# Nanobody edits against the RNA signal recognition particle

The target is the protein annotated as RNA signal recognition particle from Alphaproteobacteria, or possibly one domain of it.

Target sequence: MPYFDFFLAPVADARRADYETFVATMQDQFIGYGATEVVDCWGDDVPEGKLTSLPLAVKLAEGETVAAGYVVWPSKAARDAGWAKMMSEENPGDMPFDGKRMIFGGFSEIKRTSA

Starting nanobody: QVQLQESGGGLVQAGGSLRLSCTTSGFILGFYIMSWFRQAPGEEREFVGAIRVFSGSIDYADSVEGRFTISRDNAKNTFYLQMNSLKTEDTAVYYCARSSPFVPDPRNPDSYPVWGQGTQVTVSS

Structure prediction before any mutation:
Amino acid sequence: MPYFDFFLAPVADARRADYETFVATMQDQFIGYGATEVVDCWGDDVPEGKLTSLPLAVKLAEGETVAAGYVVWPSKAARDAGWAKMMSEENPGDMPFDGKRMIFGGFSEIKRTSA
Amino acid sequence: QVQLQESGGGLVQAGGSLRLSCTTSGFILGFYIMSWFRQAPGEEREFVGAIRVFSGSIDYADSVEGRFTISRDNAKNTFYLQMNSLKTEDTAVYYCARSSPFVPDPRNPDSYPVWGQGTQVTVSS
């Protein structure tokens, strides 16, 4: 059963180029650790909301954009093994966003439909 | 290869205090758990406490809660275990360990792929 990690982060608009470089590096690492697909997106048309929203969920500040992404794994076991390998390897570098406001979680696929 | 390095162990009298350090190299994504474990001779590794680095939330074993404090420096490379009101039963080799944030049980040593070599703490009566 495919398994997903979803990420949501607030990124300063001024740091977009740094963020694009960061996610490109992280995508290579996730693929190397056994992920089958990695996608990262920059917020474009994201509703502000009132009770809840993507901006509210990450406590988005002025001058920031919501970035979203996901990692697909062939199974939960493959995902757990991939993360264990990542923890064992050196990976120096800065996160170009406030990691304390990042939201993430693991999800089991229910259904997939493709065009 | 990621290295964890403990320091600050030593001999201390009961009722005293000691501060352990764990320095980590490498992964700075902020998506990990750092934990302290201890092992007395002939015993299994025992959970002491854990910090979820990205959120700052901290969990302690019942036996040390109120006496031990986990903290980190603002530079993100060093984690501390402040041990106060030490007892002779706190005598052990203390280890730091690192794992992903997705482990089902951060208190289980088997959840941790990365360990330091340990530092000895001896509490005399």
């Amino acid at each position: 059963m495919p398994y997903f990690d979803f990420f949501l982060a607030p990124v300063a608009d001024a740091r977009r180029a740094d963020y694009e470089t960061f996610v490109a590096t992280m995508q290579d690492q996730f693929i190397g650790y056994g992920a089958t697909e990695v996608v990262d997106c920059w917020g474009d048309d994201v509703p502000e909301g009132k009770l809840t929203s993507l901006p509210l969920a990450v406590k988005l500040a002025e001058g920031e954009t919501v970035a979203a992404g996901y990692v697909v794994w062939p199974s939960k076991a493959a995902r757990d093994a991939g993360w264990a390998k990542m923890m064992s390897e050196e990976n120096p570098g800065d996160m170009p966003f406030d990691g304390k406001r990042m939201i993430f979680g693991g999800f089991s696929e229910i259904k997939r439909t493709s065009a | 290869q990621v290295q964890l390095q403990e320091s600050g162990g030593g001999l201390v009298q009961a009722g005293g205090s000691l501060r352990l350090s764990c320095t980590t190299s490498g992964f700075i994504l902020g998506f990990y758990i750092m934990s302290w474990f201890r092992q007395a001779p002939g015993e299994e590794r025992e959970f002491v406490g854990a910090i979820r680095v990205f959120s700052g939330s901290i969990d302690y074993a019942d036996s040390v809660e109120g006496r031990f404090t986990i903290s980190r420096d603002n530079a993100k490379n060093t984690f501390y275990l402040q041990m106060n009101s030490l007892k002779t039963e706190d005598t052990a080799v203390y280890y730091c360990a690192r794992s992903s944030p997705f482990v089902p049980d951060p208190r289980n040593p088997d959840s941790y792929p990365v360990w330091g070599q340990g530092t000895q703490v001896t509490v005399s009566s």

All structures and binding effects here are computed, and only experiments could confirm them.

## 1. Position 102

The first variant changes F to H at position 102 in CDR3, where phenylalanine rests against target R79, W83 and F104. Introduce this edit and what you get is a large decline in predicted binding. No reliable binding arrangement emerges. The smaller, more polar histidine is probably a poor partner for the two aromatic target residues. The starting design remains the parent, the best design so far.

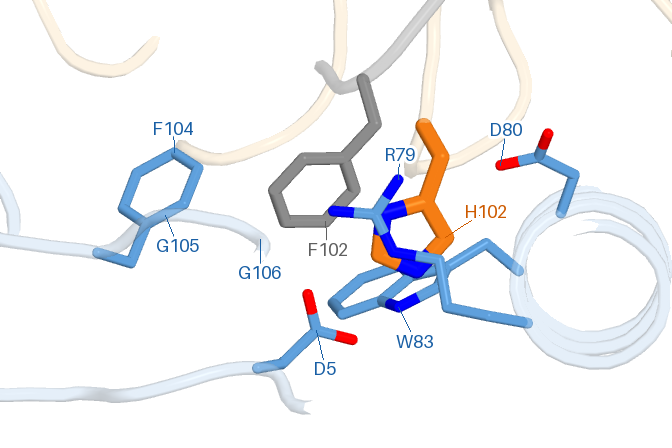
F to H at position 102, overlaid on the parent's pose near target R79, W83 and F104, with the old side chain gray, the new one orange and target residues blue. Dashes in these pictures mark polar contacts in a single prediction; a bond that most other predictions lack is treated as absent in the text.

## 2. Position 113

The edit is P to L at position 113, a CDR3 proline that touches target A84. What it produces is weaker predicted binding, and the binder's placement becomes uncertain. Leucine may be too bulky beside this target helix, or the loop may need proline's rigidity.

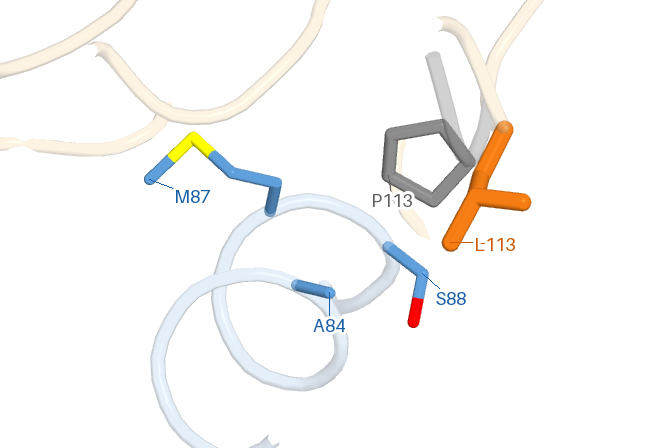
P to L at position 113, with target A84, M87 and S88.

## 3. Position 54

This variant changes F to W at position 54 in CDR2, where phenylalanine lies against target F104. According to the prediction, the edit makes the binder better at holding the target, so the variant becomes the parent.

Tryptophan keeps the F104 contact, and its backbone hydrogen-bonds to that of target K100. Binder Y32 and R98 now press on target M87 and binder I28 on target N91, while binder F27 loses its packing. The larger ring may seat the loops a little differently.

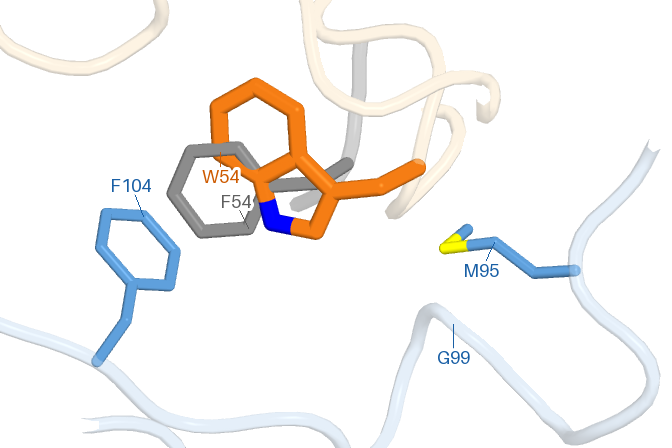
F to W at position 54, with target M95, G99 and F104.

## 4. Position 102

The edit F to H at position 102 returns on the new parent, whose phenylalanine contacts target D5, R79, W83, F104 and G105. It is worth a look, because it impairs predicted binding here too. Histidine adds a hydrogen bond to R79 and still meets W83 and F104, but loses D5 and G105. The polar bond apparently does not repay the lost packing.

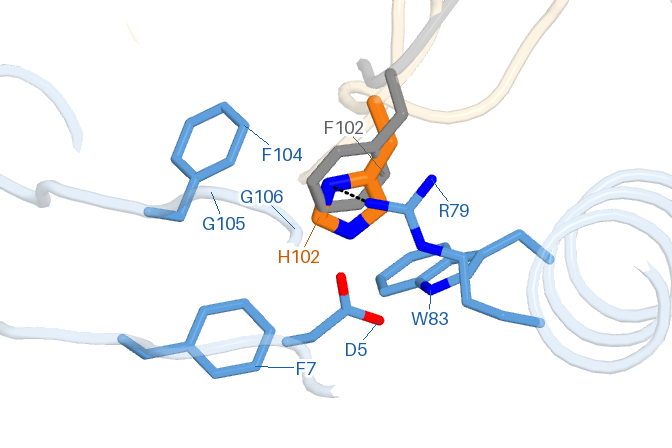
F to H at position 102, with target D5, R79, W83, F104 and G105.

## 5. Positions 27, 29 and 30

Three CDR1 edits come together: F to W at position 27, L to G at position 29 and G to A at position 30. In the parent, F27 shares a backbone hydrogen bond with target N91, L29 contacts target F22, M26 and M95, and G30 grazes M95.

Introduce all three and predicted binding falls steeply, leaving no dependable pose. Added bulk and a relocated glycine could reshape the loop, but no single edit can be blamed.

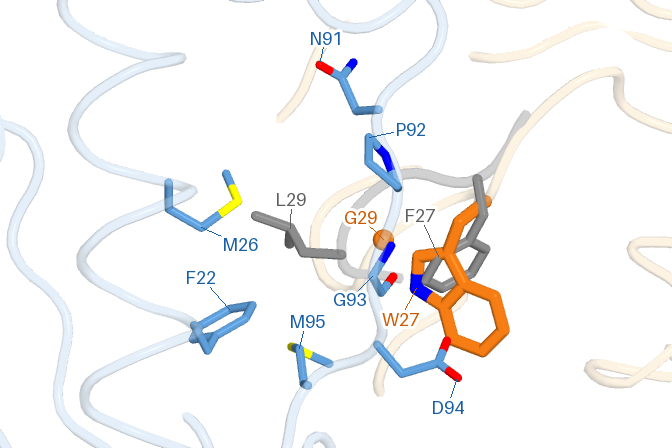
F to W at position 27 and L to G at position 29, overlaid on the parent's pose near target F22, M26, N91 and M95.

## 6. Positions 56, 99 and 106

The edits are G to D at position 56 in CDR2, and S to A at position 99 and P to I at position 106 in CDR3. Binder S99 brushes target M87, and the other two have no lasting target contact. What the set produces is tighter predicted binding, and all three carry forward.

Binder D56 just reaches target K100, A99 still brushes M87, and I106 makes no steady contact. Attraction between aspartate and lysine may help, though the edits' contributions cannot be separated.

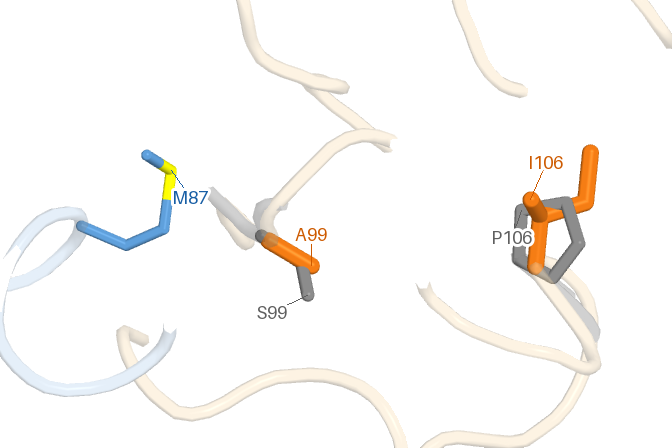
S to A at position 99 and P to I at position 106, with target M87.

## 7. Positions 54, 98 and 99

This variant combines W to V at position 54, R to L at position 98 and A to L at position 99. Binder W54 engages target K100 and F104. In CDR3, R98 lies against target M87 and hydrogen-bonds to its backbone, while A99 skims it.

According to the prediction, the edits make the binder far worse at holding the target, with no trustworthy pose. Valine lacks the broad ring and leucine lacks arginine's side-chain hydrogen-bond donors, so several losses may add up.

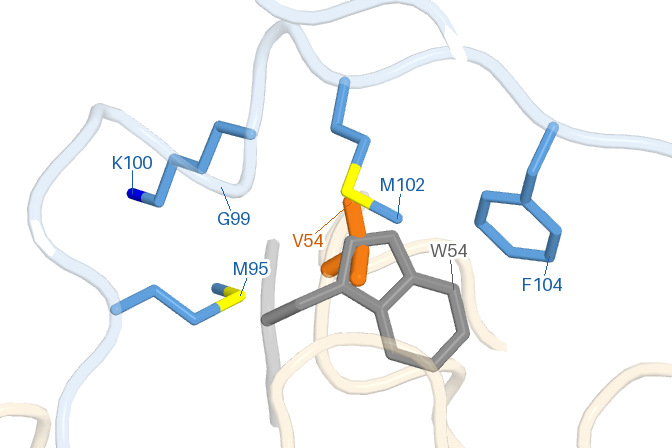
W to V at position 54, with target K100, M102 and F104.

## 8. Positions 31, 100 and 101

The edits are F to L at position 31, S to P at position 100 and P to I at position 101. In CDR1, F31 nestles among target F7, W83, M102 and F104. In CDR3, S100 meets target W83 and M87, and P101 meets target F104. The combination is notable for impairing modelled binding.

Binder L31 trades F7 and F104 for target M95, P100 keeps serine's partners, and I101 adds W83. The unedited binder F102 loses target D5, F7 and F104, suggesting that the edits together disturb the aromatic cluster.

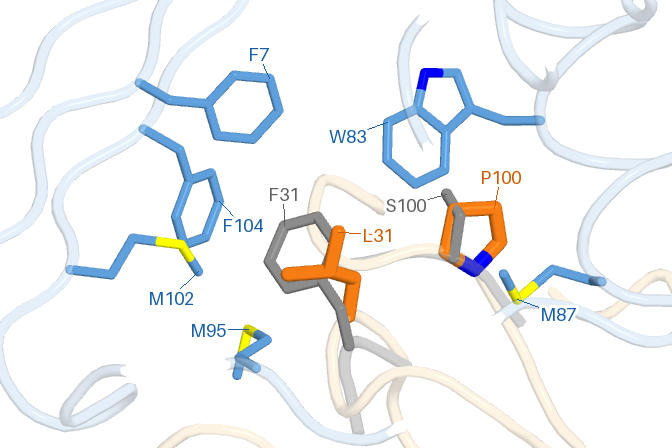
F to L at position 31 and S to P at position 100, with target F7, W83, M87 and F104.

## 9. Position 101

The edit is P to M at position 101, where the CDR3 proline sits on target F104. Introduce it and what you get is a sharp decline in expected binding. Methionine reaches target F7 and W83 as well as F104, but binder F31 loses its own F104 contact. The longer chain may compete with F31 for room, and removing proline may loosen the loop.

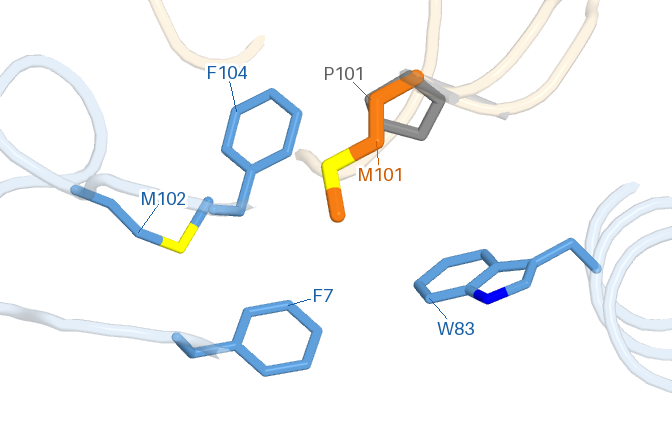
P to M at position 101, with target F7, W83, M102 and F104.

## 10. Positions 31, 56 and 101

This variant carries F to I at position 31, D to W at position 56 and P to L at position 101. Binder F31 contacts target F7, W83, M102 and F104, while D56 grazes target K100 and P101 touches F104. What the edits produce is much weaker predicted binding.

Binder I31 loses F7, W56 finds no stable partner, and L101 keeps F104. Binder W54 now hydrogen-bonds to the target backbone at M102 instead of K100. The missing ring, charge and proline could each contribute.

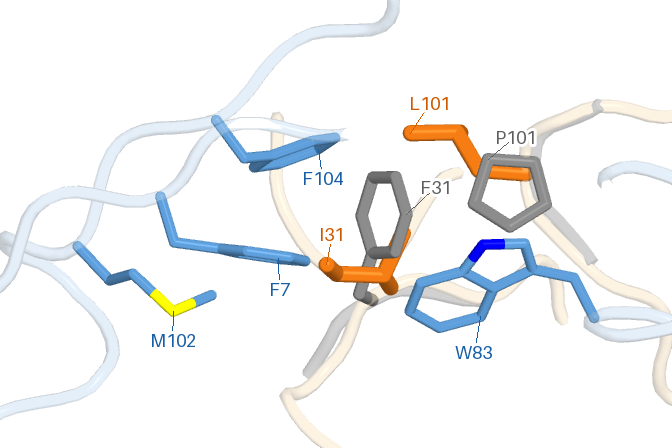
F to I at position 31 and P to L at position 101, with the parent overlaid on the new pose near target F7, W83, M102 and F104.

## 11. Position 100

The edit is S to L at position 100, a CDR3 serine tucked against target W83 and M87. According to the prediction, it makes the binder much worse at holding the target. The complex has no well-defined arrangement. Although both neighbors are hydrophobic, the space probably cannot accommodate leucine.

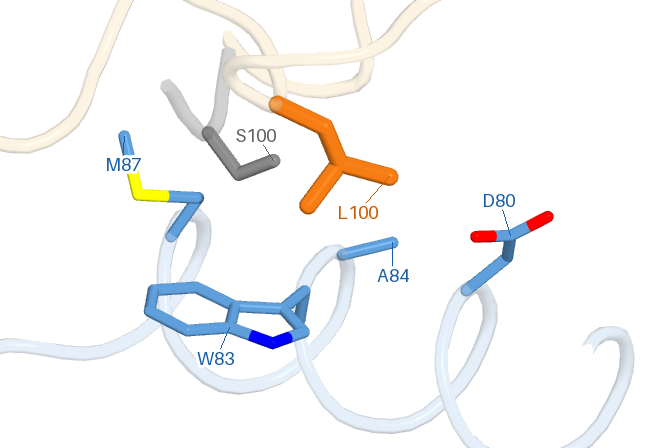
S to L at position 100, with target D80, W83, A84 and M87.

## 12. Positions 27, 98 and 114

The edits are F to Y at position 27, R to K at position 98 and V to E at position 114. Binder F27 lies along target N91, P92 and G93, R98 hydrogen-bonds to the target backbone at M87, and V114 in CDR3 covers target M87 and S88. The set merits attention because it severely impairs predicted binding.

Binder Y27 contacts M87 and N91, K98 touches M87 without the hydrogen bond, and E114 keeps only S88. A poorer grip around M87 is one plausible cause.

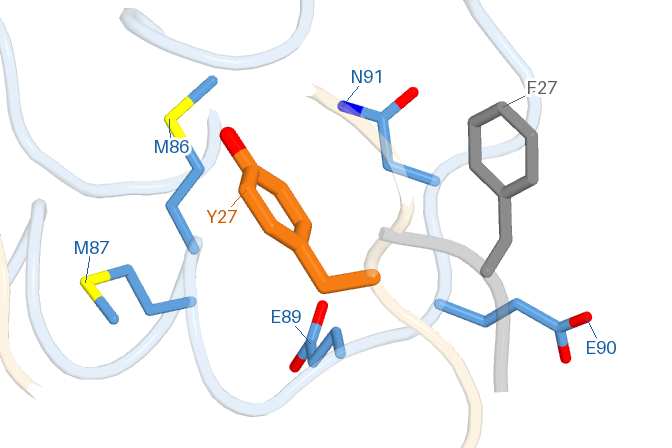
F to Y at position 27, with the parent overlaid on the new pose near target M86, M87 and N91.

## 13. Position 99

Here A to L at position 99 comes alone, replacing an alanine in light contact with target M87. Introduce it and the result is a large drop in computed binding. Leucine touches M87 just as lightly, so its own contacts do not explain the drop. Binder I28 and L29 gain contacts while binder F102 loses target F7, hinting that the bulk displaces nearby loops.

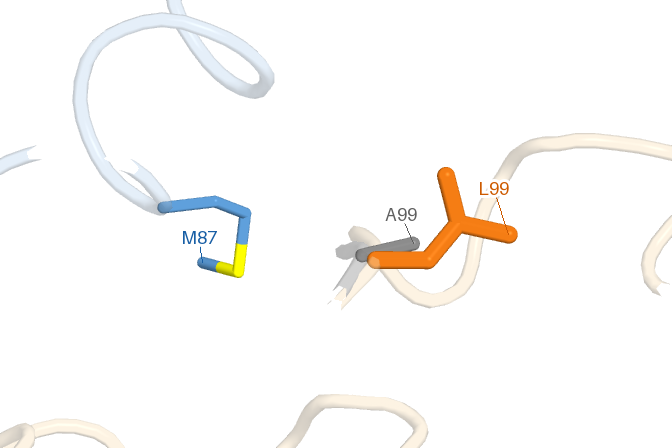
A to L at position 99, with target M87.

## 14. Position 29

The edit is L to N at position 29 in CDR1, where leucine leans on target F22, M26 and N91. What it produces is tighter predicted binding, and this variant becomes the parent.

Asparagine gives up that packing for a hydrogen bond to target D94 and a backbone hydrogen bond to N91. Binder F27 gains a bond to N91, R98 gains one to the backbone of target E89, and S25 meets target E90. A polar residue seems to suit this polar target loop.

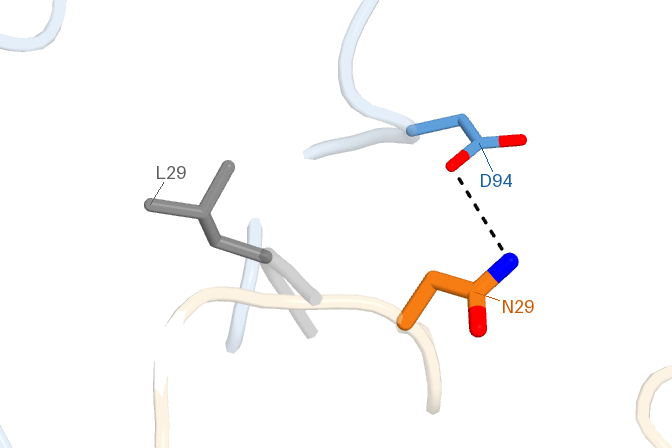
L to N at position 29, with the parent overlaid on the new pose near target D94.

## 15. Position 98

This variant changes R to N at position 98. The arginine rests on target M87 and hydrogen-bonds to target N91 and the backbones of M87 and E89. According to the prediction, the edit leaves the binder far less able to hold the target. Asparagine scarcely reaches N91, and binder S25 and F27 lose hydrogen bonds to target E90 and N91. It is probably too short to support this network.

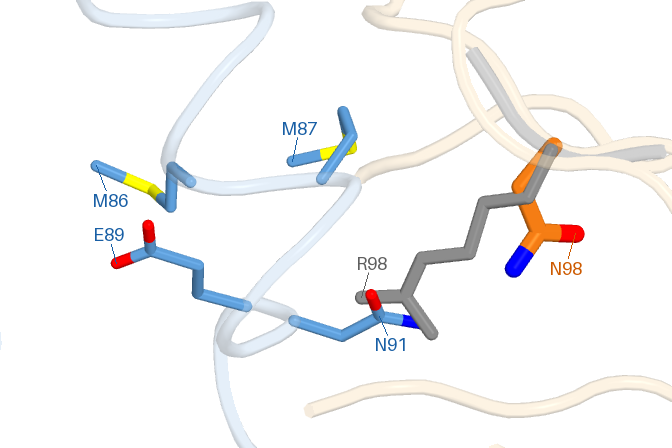
R to N at position 98, with target M87, E89 and N91.

## 16. Position 30

The edit is G to N at position 30, a CDR1 glycine in glancing contact with target N91 and M95. It is worth noting, because it weakens modelled binding. Asparagine settles against N91, but binder F27 loses its packing and a backbone bond there, and S25 loses its packing on target E90. A side chain here may crowd the loop or restrict its backbone.

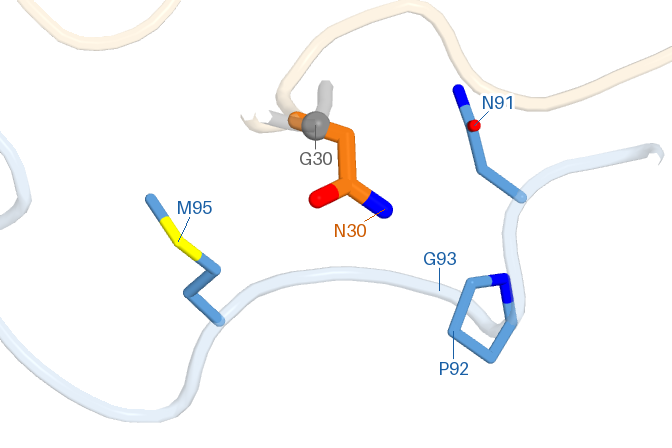
G to N at position 30, with target N91, P92, G93 and M95.

## 17. Positions 31, 55 and 98

The edits are F to K at position 31, S to D at position 55 and R to L at position 98. Binder F31 sits among target F7, W83, M102 and F104, S55 in CDR2 touches target K100, and R98 bonds to target M87, E89 and N91.

Introduce these and what you get is far weaker predicted binding, with no reliable placement. A charge in the hydrophobic patch and the loss of arginine's bonds are likely causes, while the effect of D55 is unknown.

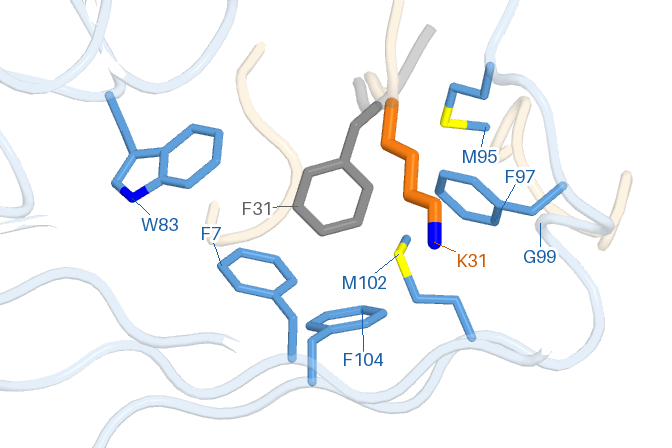
F to K at position 31, overlaid on the parent's pose near target F7, W83, M102 and F104.

## The best design and what the target favors

Variant 14 is the best overall, with a confidently modelled interface and far better predicted binding than the start. It carries L to N at position 29, F to W at position 54, G to D at position 56, S to A at position 99 and P to I at position 106.

Final sequence: QVQLQESGGGLVQAGGSLRLSCTTSGFINGFYIMSWFRQAPGEEREFVGAIRVWSDSIDYADSVEGRFTISRDNAKNTFYLQMNSLKTEDTAVYYCARASPFVPDIRNPDSYPVWGQGTQVTVSS

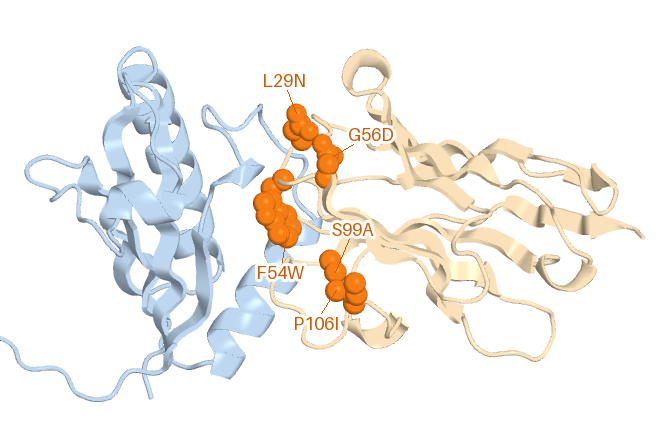
The whole final complex, with the target pale blue, the binder pale orange and side chains that differ from the start as orange spheres.

The predictions favor aromatic binder residues around the target's hydrophobic patch of F7, W83, M102 and F104: phenylalanine at 102, tryptophan at 54 and probably phenylalanine at 31, which changes only alongside other edits. Along target M87 to D94, they favor hydrogen bonds from binder R98 and N29. Binder D56 forms a salt bridge with target K100 in the final model, though no variant isolates its benefit.

The predictions also favor small residues at binder positions 30, 99 and 100, and proline at 101 and 113. They argue against bulkier replacements at those five sites, even ones that add contacts, and against histidine at 102 or a shorter side chain at 98.